# A helical minibinder against a Brevibacillus HAD family hydrolase

A loop glutamate marks this site on the target, a HAD family hydrolase from Brevibacillus. It hydrogen-bonds to the backbone where the first helix of a 63-residue minibinder begins. All structures and outcomes here are computed rather than measured, so every effect on binding is a prediction.

Target sequence: MIKALVFDFDGTILDTEWTLYQSFKEIYESYGVILPIDLWSQGVGSELVFDPFAHLEELTQAPVDRVATEDRWLNRHREMLQTTDLRPGVRDYLEVARSHGLKIGLASSSPRSWVEPHLKKYGIRDYFSCIFTKDDVLQVKPDPELYTKTLSCLGVRPHEAIAVEDSVTGAIAAKAAGMYCIITPHELSRQHAFTEYDVRLESLAERRLEQVLEGFK

Starting binder: SGFFRRRTERLFARAHERYPDEELEEAYDEAMRRLDDGDDAMRVFADSMDFIFDYLYNDDFDR

Each candidate is made from, and compared with, the best design so far, called the template.

## Helix 1 and the amino terminus

How does Arg7→Leu alter the binder's interaction with the target? The predicted interaction is enhanced. In helix 1, arginine lies against the target's Glu70 and Trp73, forming a salt bridge with the former. Leucine gives up the bridge but keeps the packing, and binder Leu11 now meets target Leu74. A more continuous nonpolar face may explain the gain. This candidate becomes the template.

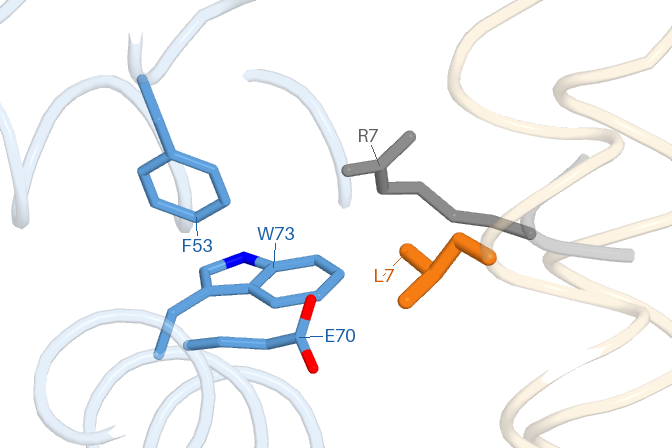
Arg7→Leu, with the old side chain gray, the new one orange, and target Phe53, Glu70 and Trp73 blue. Here and below, any dashes link polar atoms that lie close in one sampled model; some don't hold up in repeat predictions, and the text doesn't count them.

Could Phe3→Trp/Arg14→Thr boost affinity? No, it is predicted to reduce binding sharply. In the template, Phe3 nestles against target Phe24, Pro52 and Phe53, while Arg14 pairs with target Asp71. The candidate has no reliable bound structure. Tryptophan may be too bulky, and threonine cannot form a salt bridge, but their effects cannot be separated.

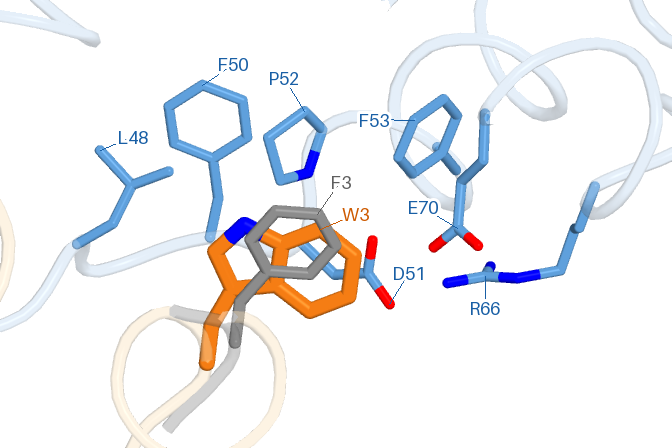
Phe3→Trp beside target Leu48, Pro52 and Phe53.

Does Gly2→Leu damage the interface? Yes, predicted binding suffers badly. Gly2, in the loop before helix 1, only grazes target Glu47, and with leucine there the binder's placement becomes uncertain. So faint a contact does not explain the loss; the loop may need glycine's small size or backbone freedom.

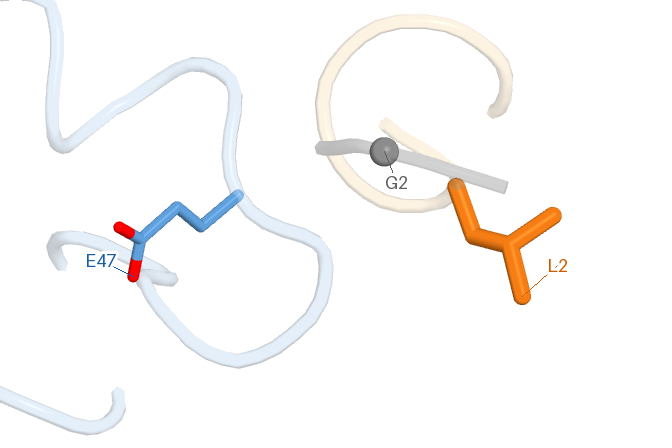
Gly2→Leu next to target Glu47.

True or false: would Phe4→Gln outperform the template? False, it is predicted to fall far short. The Phe4 ring sits among target Leu20, Phe24, Trp40 and Leu48, while its backbone hydrogen-bonds to target Glu47. No convincing complex emerges with glutamine, whose polar amide probably suits these hydrophobic surroundings poorly.

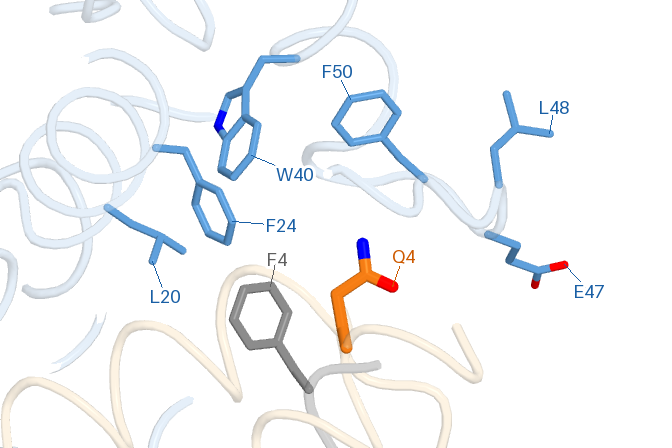
Phe4→Gln among target Leu20, Phe24, Trp40 and Leu48.

## Helix 3 and neighboring helix 2

Could Asp47→Gln/Phe53→Glu weaken the interaction? Unlikely; predicted binding stays similar. On helix 3, Gln47 keeps aspartate's contact with target Trp114 and adds a hydrogen bond to target Ser110. Glu53 rests on target Arg78, as phenylalanine does, and adds a salt bridge. Losses elsewhere, including binder Asp39's bridge to target Lys134, may offset these gains. The template stands.

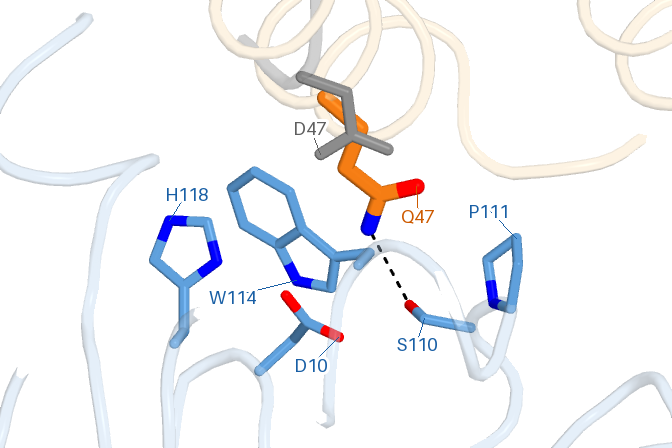
Asp47→Gln near target Asp10, Ser110 and Trp114.

What does the binder substitution Phe53→Glu do alone? The predicted interaction is diminished. Glutamate again adds a salt bridge to the packing on target Arg78, but binder Leu11 loses touch with target Leu74. Charged groups must shed water to pair, so a new bridge need not bring a net gain.

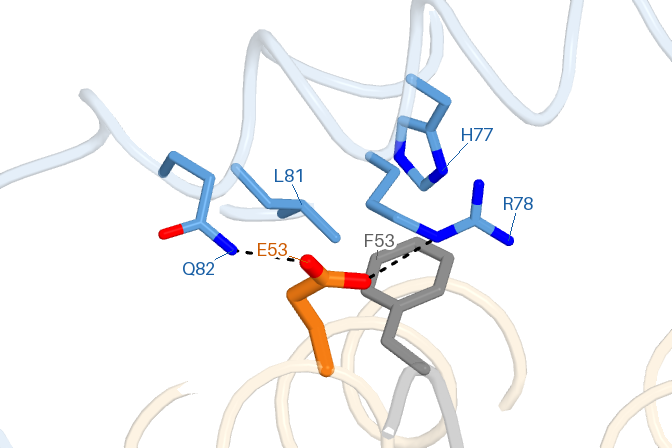
Phe53→Glu near target His77, Arg78 and Leu81.

Could Asp47→Gln alone boost affinity? Yes, it is expected to boost binding. Glutamine stays against target Trp114 and gains hydrogen bonds to target Asp10 and Ser110, although binder Arg43 loses its bridge to that aspartate. A longer, neutral amide plausibly fits beside an acidic residue better than another negative charge does. This candidate becomes the template.

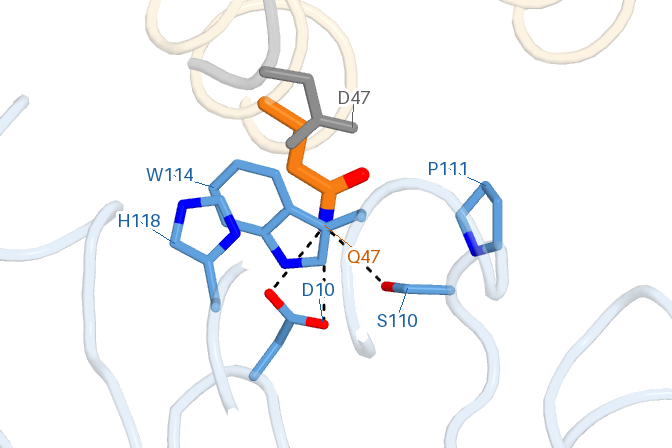
Asp47→Gln with target Asp10, Ser110, Pro111 and Trp114.

Can you tell whether Arg34→Val harms the interface? Yes, modelled binding suffers. Arginine reaches from helix 2 to target Pro111, whereas valine merely brushes target Lys134. The short, branched side chain probably cannot span the gap, and new contacts from binder Asp50 to target His118 and Lys121 do not appear to compensate.

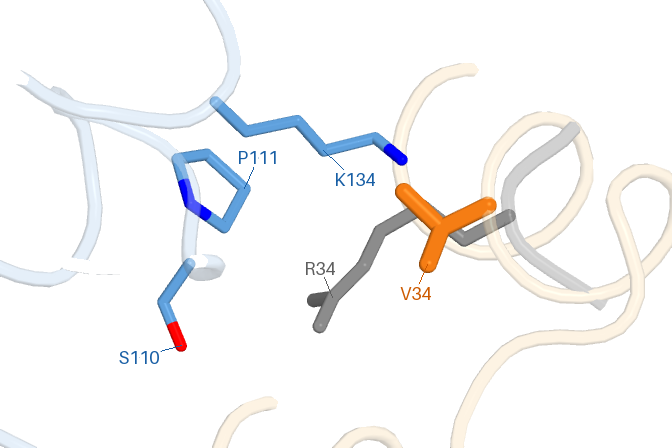
Arg34→Val opposite target Ser110, Pro111 and Lys134.

True or false: would a binder carrying Phe53→Ser beat the template? False, the two are predicted to tie. Phenylalanine touches target Arg78 and Leu81, while serine keeps only Arg78. The ring seems dispensable in this setting, but removing it brings no advantage, so it stays.

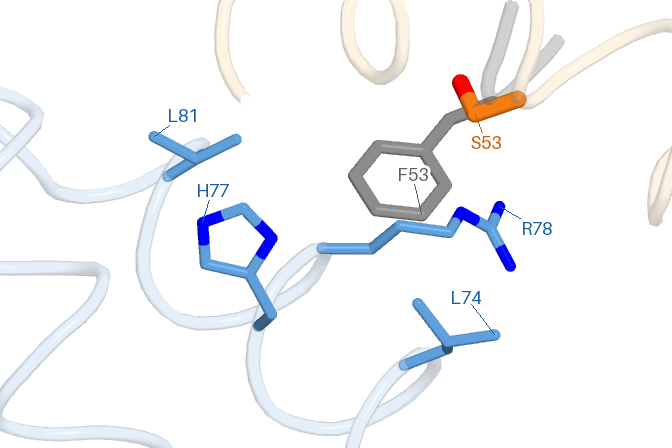
Phe53→Ser beside target Arg78 and Leu81.

Could Tyr57→Glu weaken the interaction? Yes, it is predicted to weaken it. Tyrosine, late in helix 3, leans on target Arg78. Glutamate finds no lasting partner despite its complementary charge, and binder Leu11 and Phe53 lose target Leu74 and Leu81, respectively. The large ring may help seat this end of the helix.

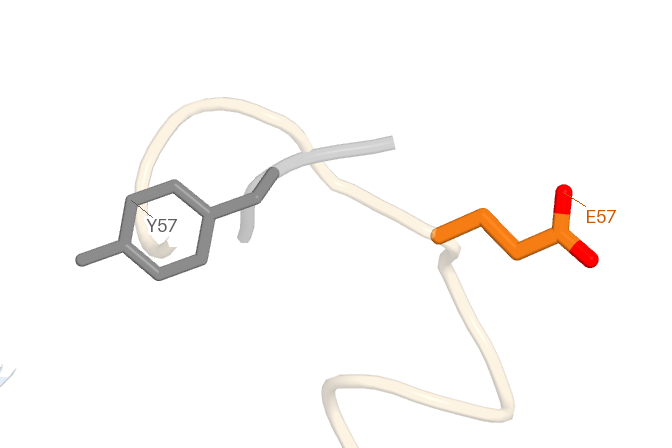
Tyr57→Glu, with the old binder laid onto the new pose and no target residue near enough to draw.

## The face shared by helices 1 and 3

How does Leu7→Arg/Met49→Phe alter the interaction? The computed interaction is enhanced. Position 7 trades leucine's contact with target Trp73 for packing on target Phe53 and a salt bridge to target Glu70. Met49 has no stable partner in the template, but phenylalanine lies against target Leu74, His77 and Arg78. A rigid ring may fill that surface better, though no candidate tests it alone. Both substitutions enter the template.

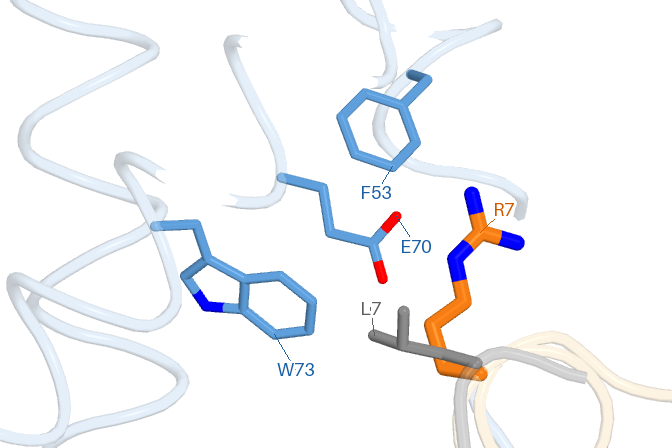
Leu7→Arg near target Phe53, Glu70 and Trp73.

Could Asp39→Tyr/Phe45→Asn raise affinity? No, predicted binding drops steeply. Asp39, in the loop before helix 3, scarcely reaches target Lys134, whereas Phe45 presses on target Leu20, Trp73 and Leu74. The candidate cannot be placed with confidence. Losing that hydrophobic packing is a plausible cause, but the tyrosine may also contribute.

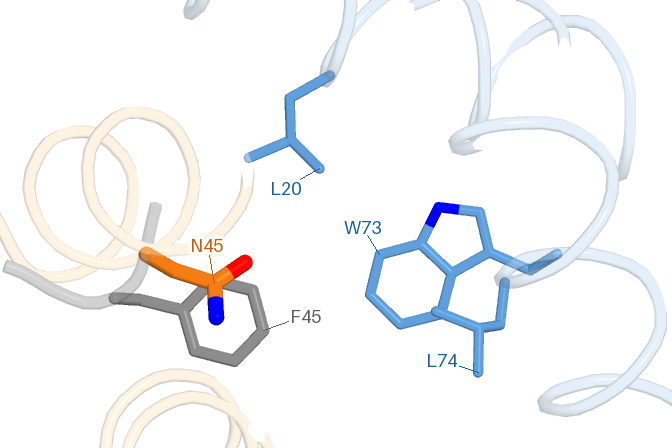
Phe45→Asn facing target Leu20, Trp73 and Leu74.

Would Phe4→Ile damage the interface? Yes, binding is expected to suffer. Isoleucine preserves the backbone hydrogen bond to target Glu47 and the contact with target Leu48, but misses the target's Leu20, Trp40 and Trp73. Taken with the glutamine result, this suggests that position 4 needs reach as well as hydrophobicity.

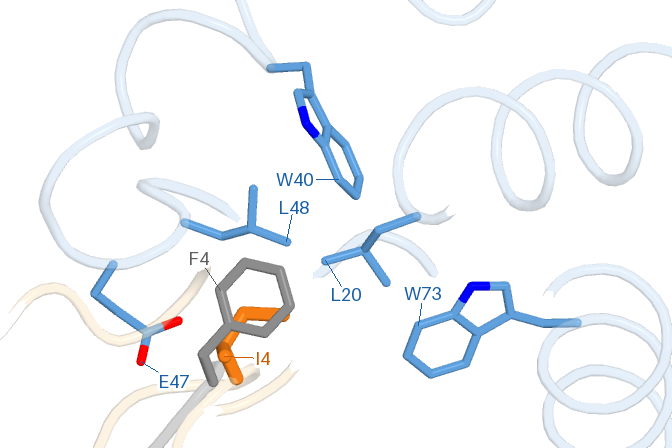
Phe4→Ile among target Leu20, Trp40, Glu47, Leu48 and Trp73.

## Around the target's Trp114 and Arg78

True or false: would Ala27→Leu/Phe51→Leu outperform the template? False, the prediction is a tie. Position 27, in helix 2, has no persistent target contact with either side chain. Leu51 touches target Trp114, which Phe51 does not in the template, while binder Arg7 slips off target Phe53. An added contact need not improve a design, and neither substitution is kept.

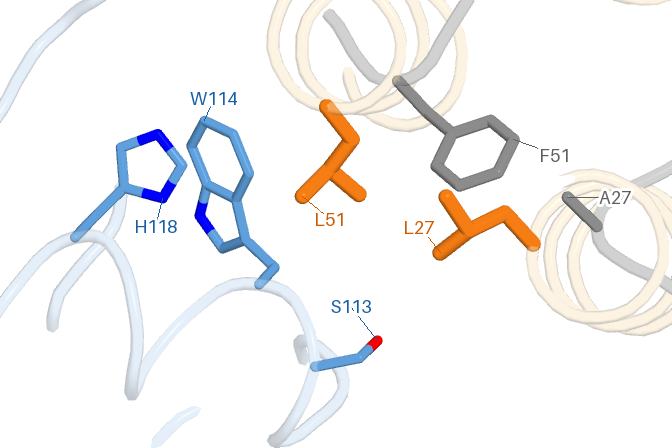
Ala27→Leu/Phe51→Leu with target Ser113, Trp114 and His118.

Could Arg7→Met/Asp50→Glu weaken the interaction? Unlikely; it is expected to stay similar. Methionine replaces the salt bridge to target Glu70 with packing on that residue and target Trp73. Glu50 keeps target Trp114 but loses aspartate's bridge to target Arg78. Binder Arg14 now pairs with target Glu70, perhaps cushioning the change. The template is unchanged.

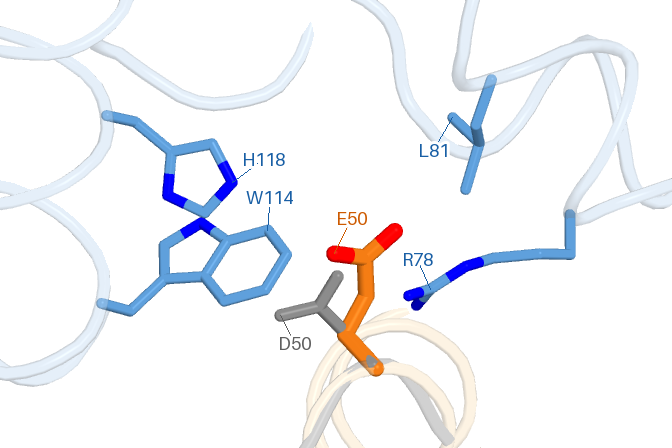
Asp50→Glu near target Arg78, Trp114 and His118.

How does the binder substitution Phe53→Glu affect the present template? It leaves predicted binding essentially unaltered and is not adopted. Glutamate retains the packing on target Arg78 and adds a salt bridge. Unlike in the earlier template, no contact is lost elsewhere, which suggests that its cost depends on the surrounding sequence.

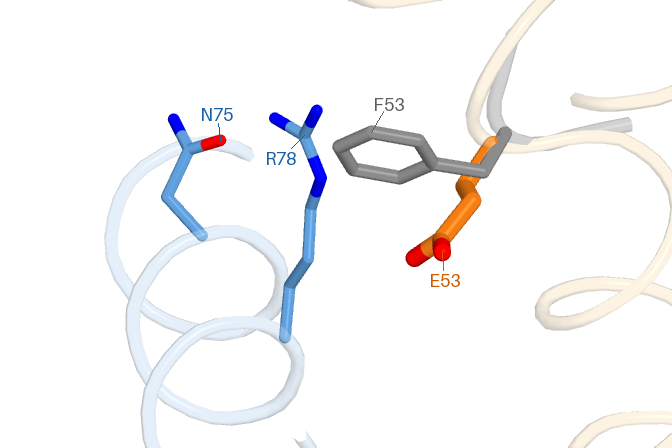
Phe53→Glu beside target Asn75 and Arg78.

## Contacts with the target's loops

Could Asp39→Gln/Asp50→Ser boost affinity? No, modelled binding stays level. Gln39 touches target Val140, where aspartate only skims target Lys134. Ser50 holds on to target Trp114 but gives up the bridge to target Arg78, and binder Arg10 loses its bridge to target Glu70. Neither aspartate looks essential, though the template keeps both.

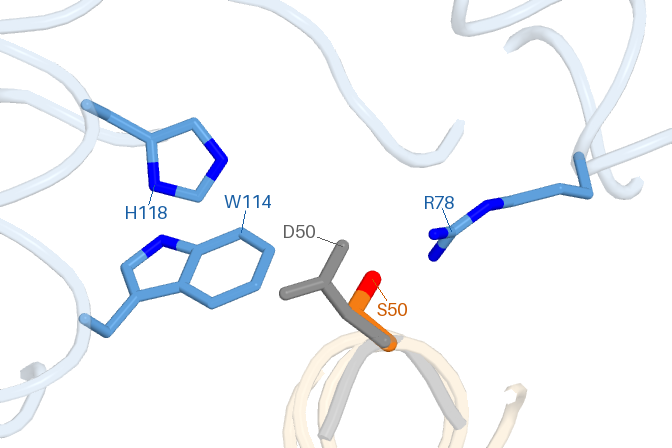
Asp50→Ser with target Arg78, Trp114 and His118.

Does Phe3→Thr damage the interface? Yes, predicted binding suffers severely. Phe3 lies across target Leu48, Pro52, Phe53 and Trp73, with its backbone hydrogen-bonded to target Glu47. Threonine yields no trustworthy bound arrangement, probably because a small polar side chain cannot cover this hydrophobic patch.

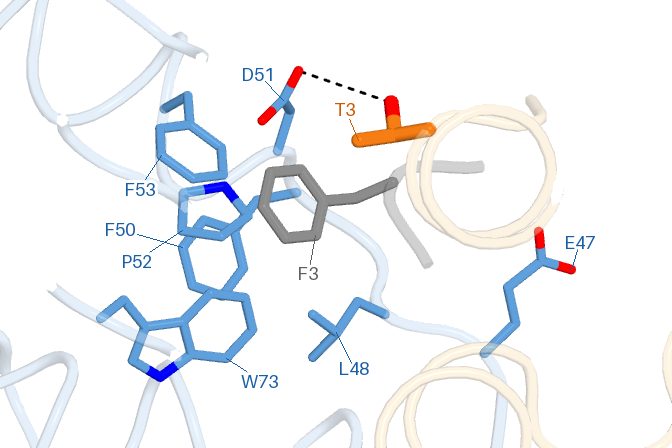
Phe3→Thr beside target Glu47, Leu48, Pro52, Phe53 and Trp73.

## What this target wants from a binder

The best design overall is the Leu7→Arg/Met49→Phe candidate, predicted to bind far better than the start. Because position 7 returns to arginine, it differs from the start only by Asp47→Gln/Met49→Phe.

Its sequence: SGFFRRRTERLFARAHERYPDEELEEAYDEAMRRLDDGDDAMRVFAQSFDFIFDYLYNDDFDR

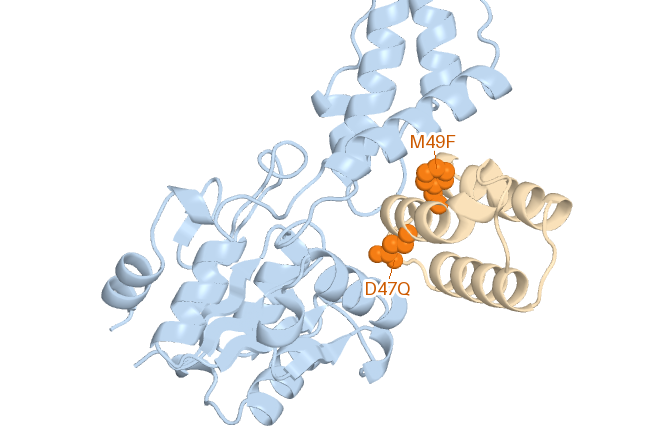
The whole final complex, with the target pale blue, the binder pale orange, and binder Gln47 and Phe49 as orange spheres.

The predictions favor an aromatic core. Binder Phe3 and Phe4 cover the hydrophobic surface around target Leu48 and Trp73 while their backbone engages target Glu47. Binder Phe45 and Phe49 extend that packing over target Leu74, although each is tested only alongside another substitution.

Around this core, they favor a neutral amide at binder position 47, near target Asp10 and Ser110, along with glycine at 2, a long arginine at 34 and tyrosine at 57. Binder position 7 accommodates arginine or an aliphatic side chain, with leucine ahead in the only isolated comparison. Positions 27, 50 and 51 appear tolerant, and position 53 depends on context.

The predictions argue against shrinking the core phenylalanines or making them polar, and possibly against enlarging Phe3. They also give no reward for trading a ring for a salt bridge to target Arg78: on this surface, well-fitted packing appears to matter more than added charge pairs.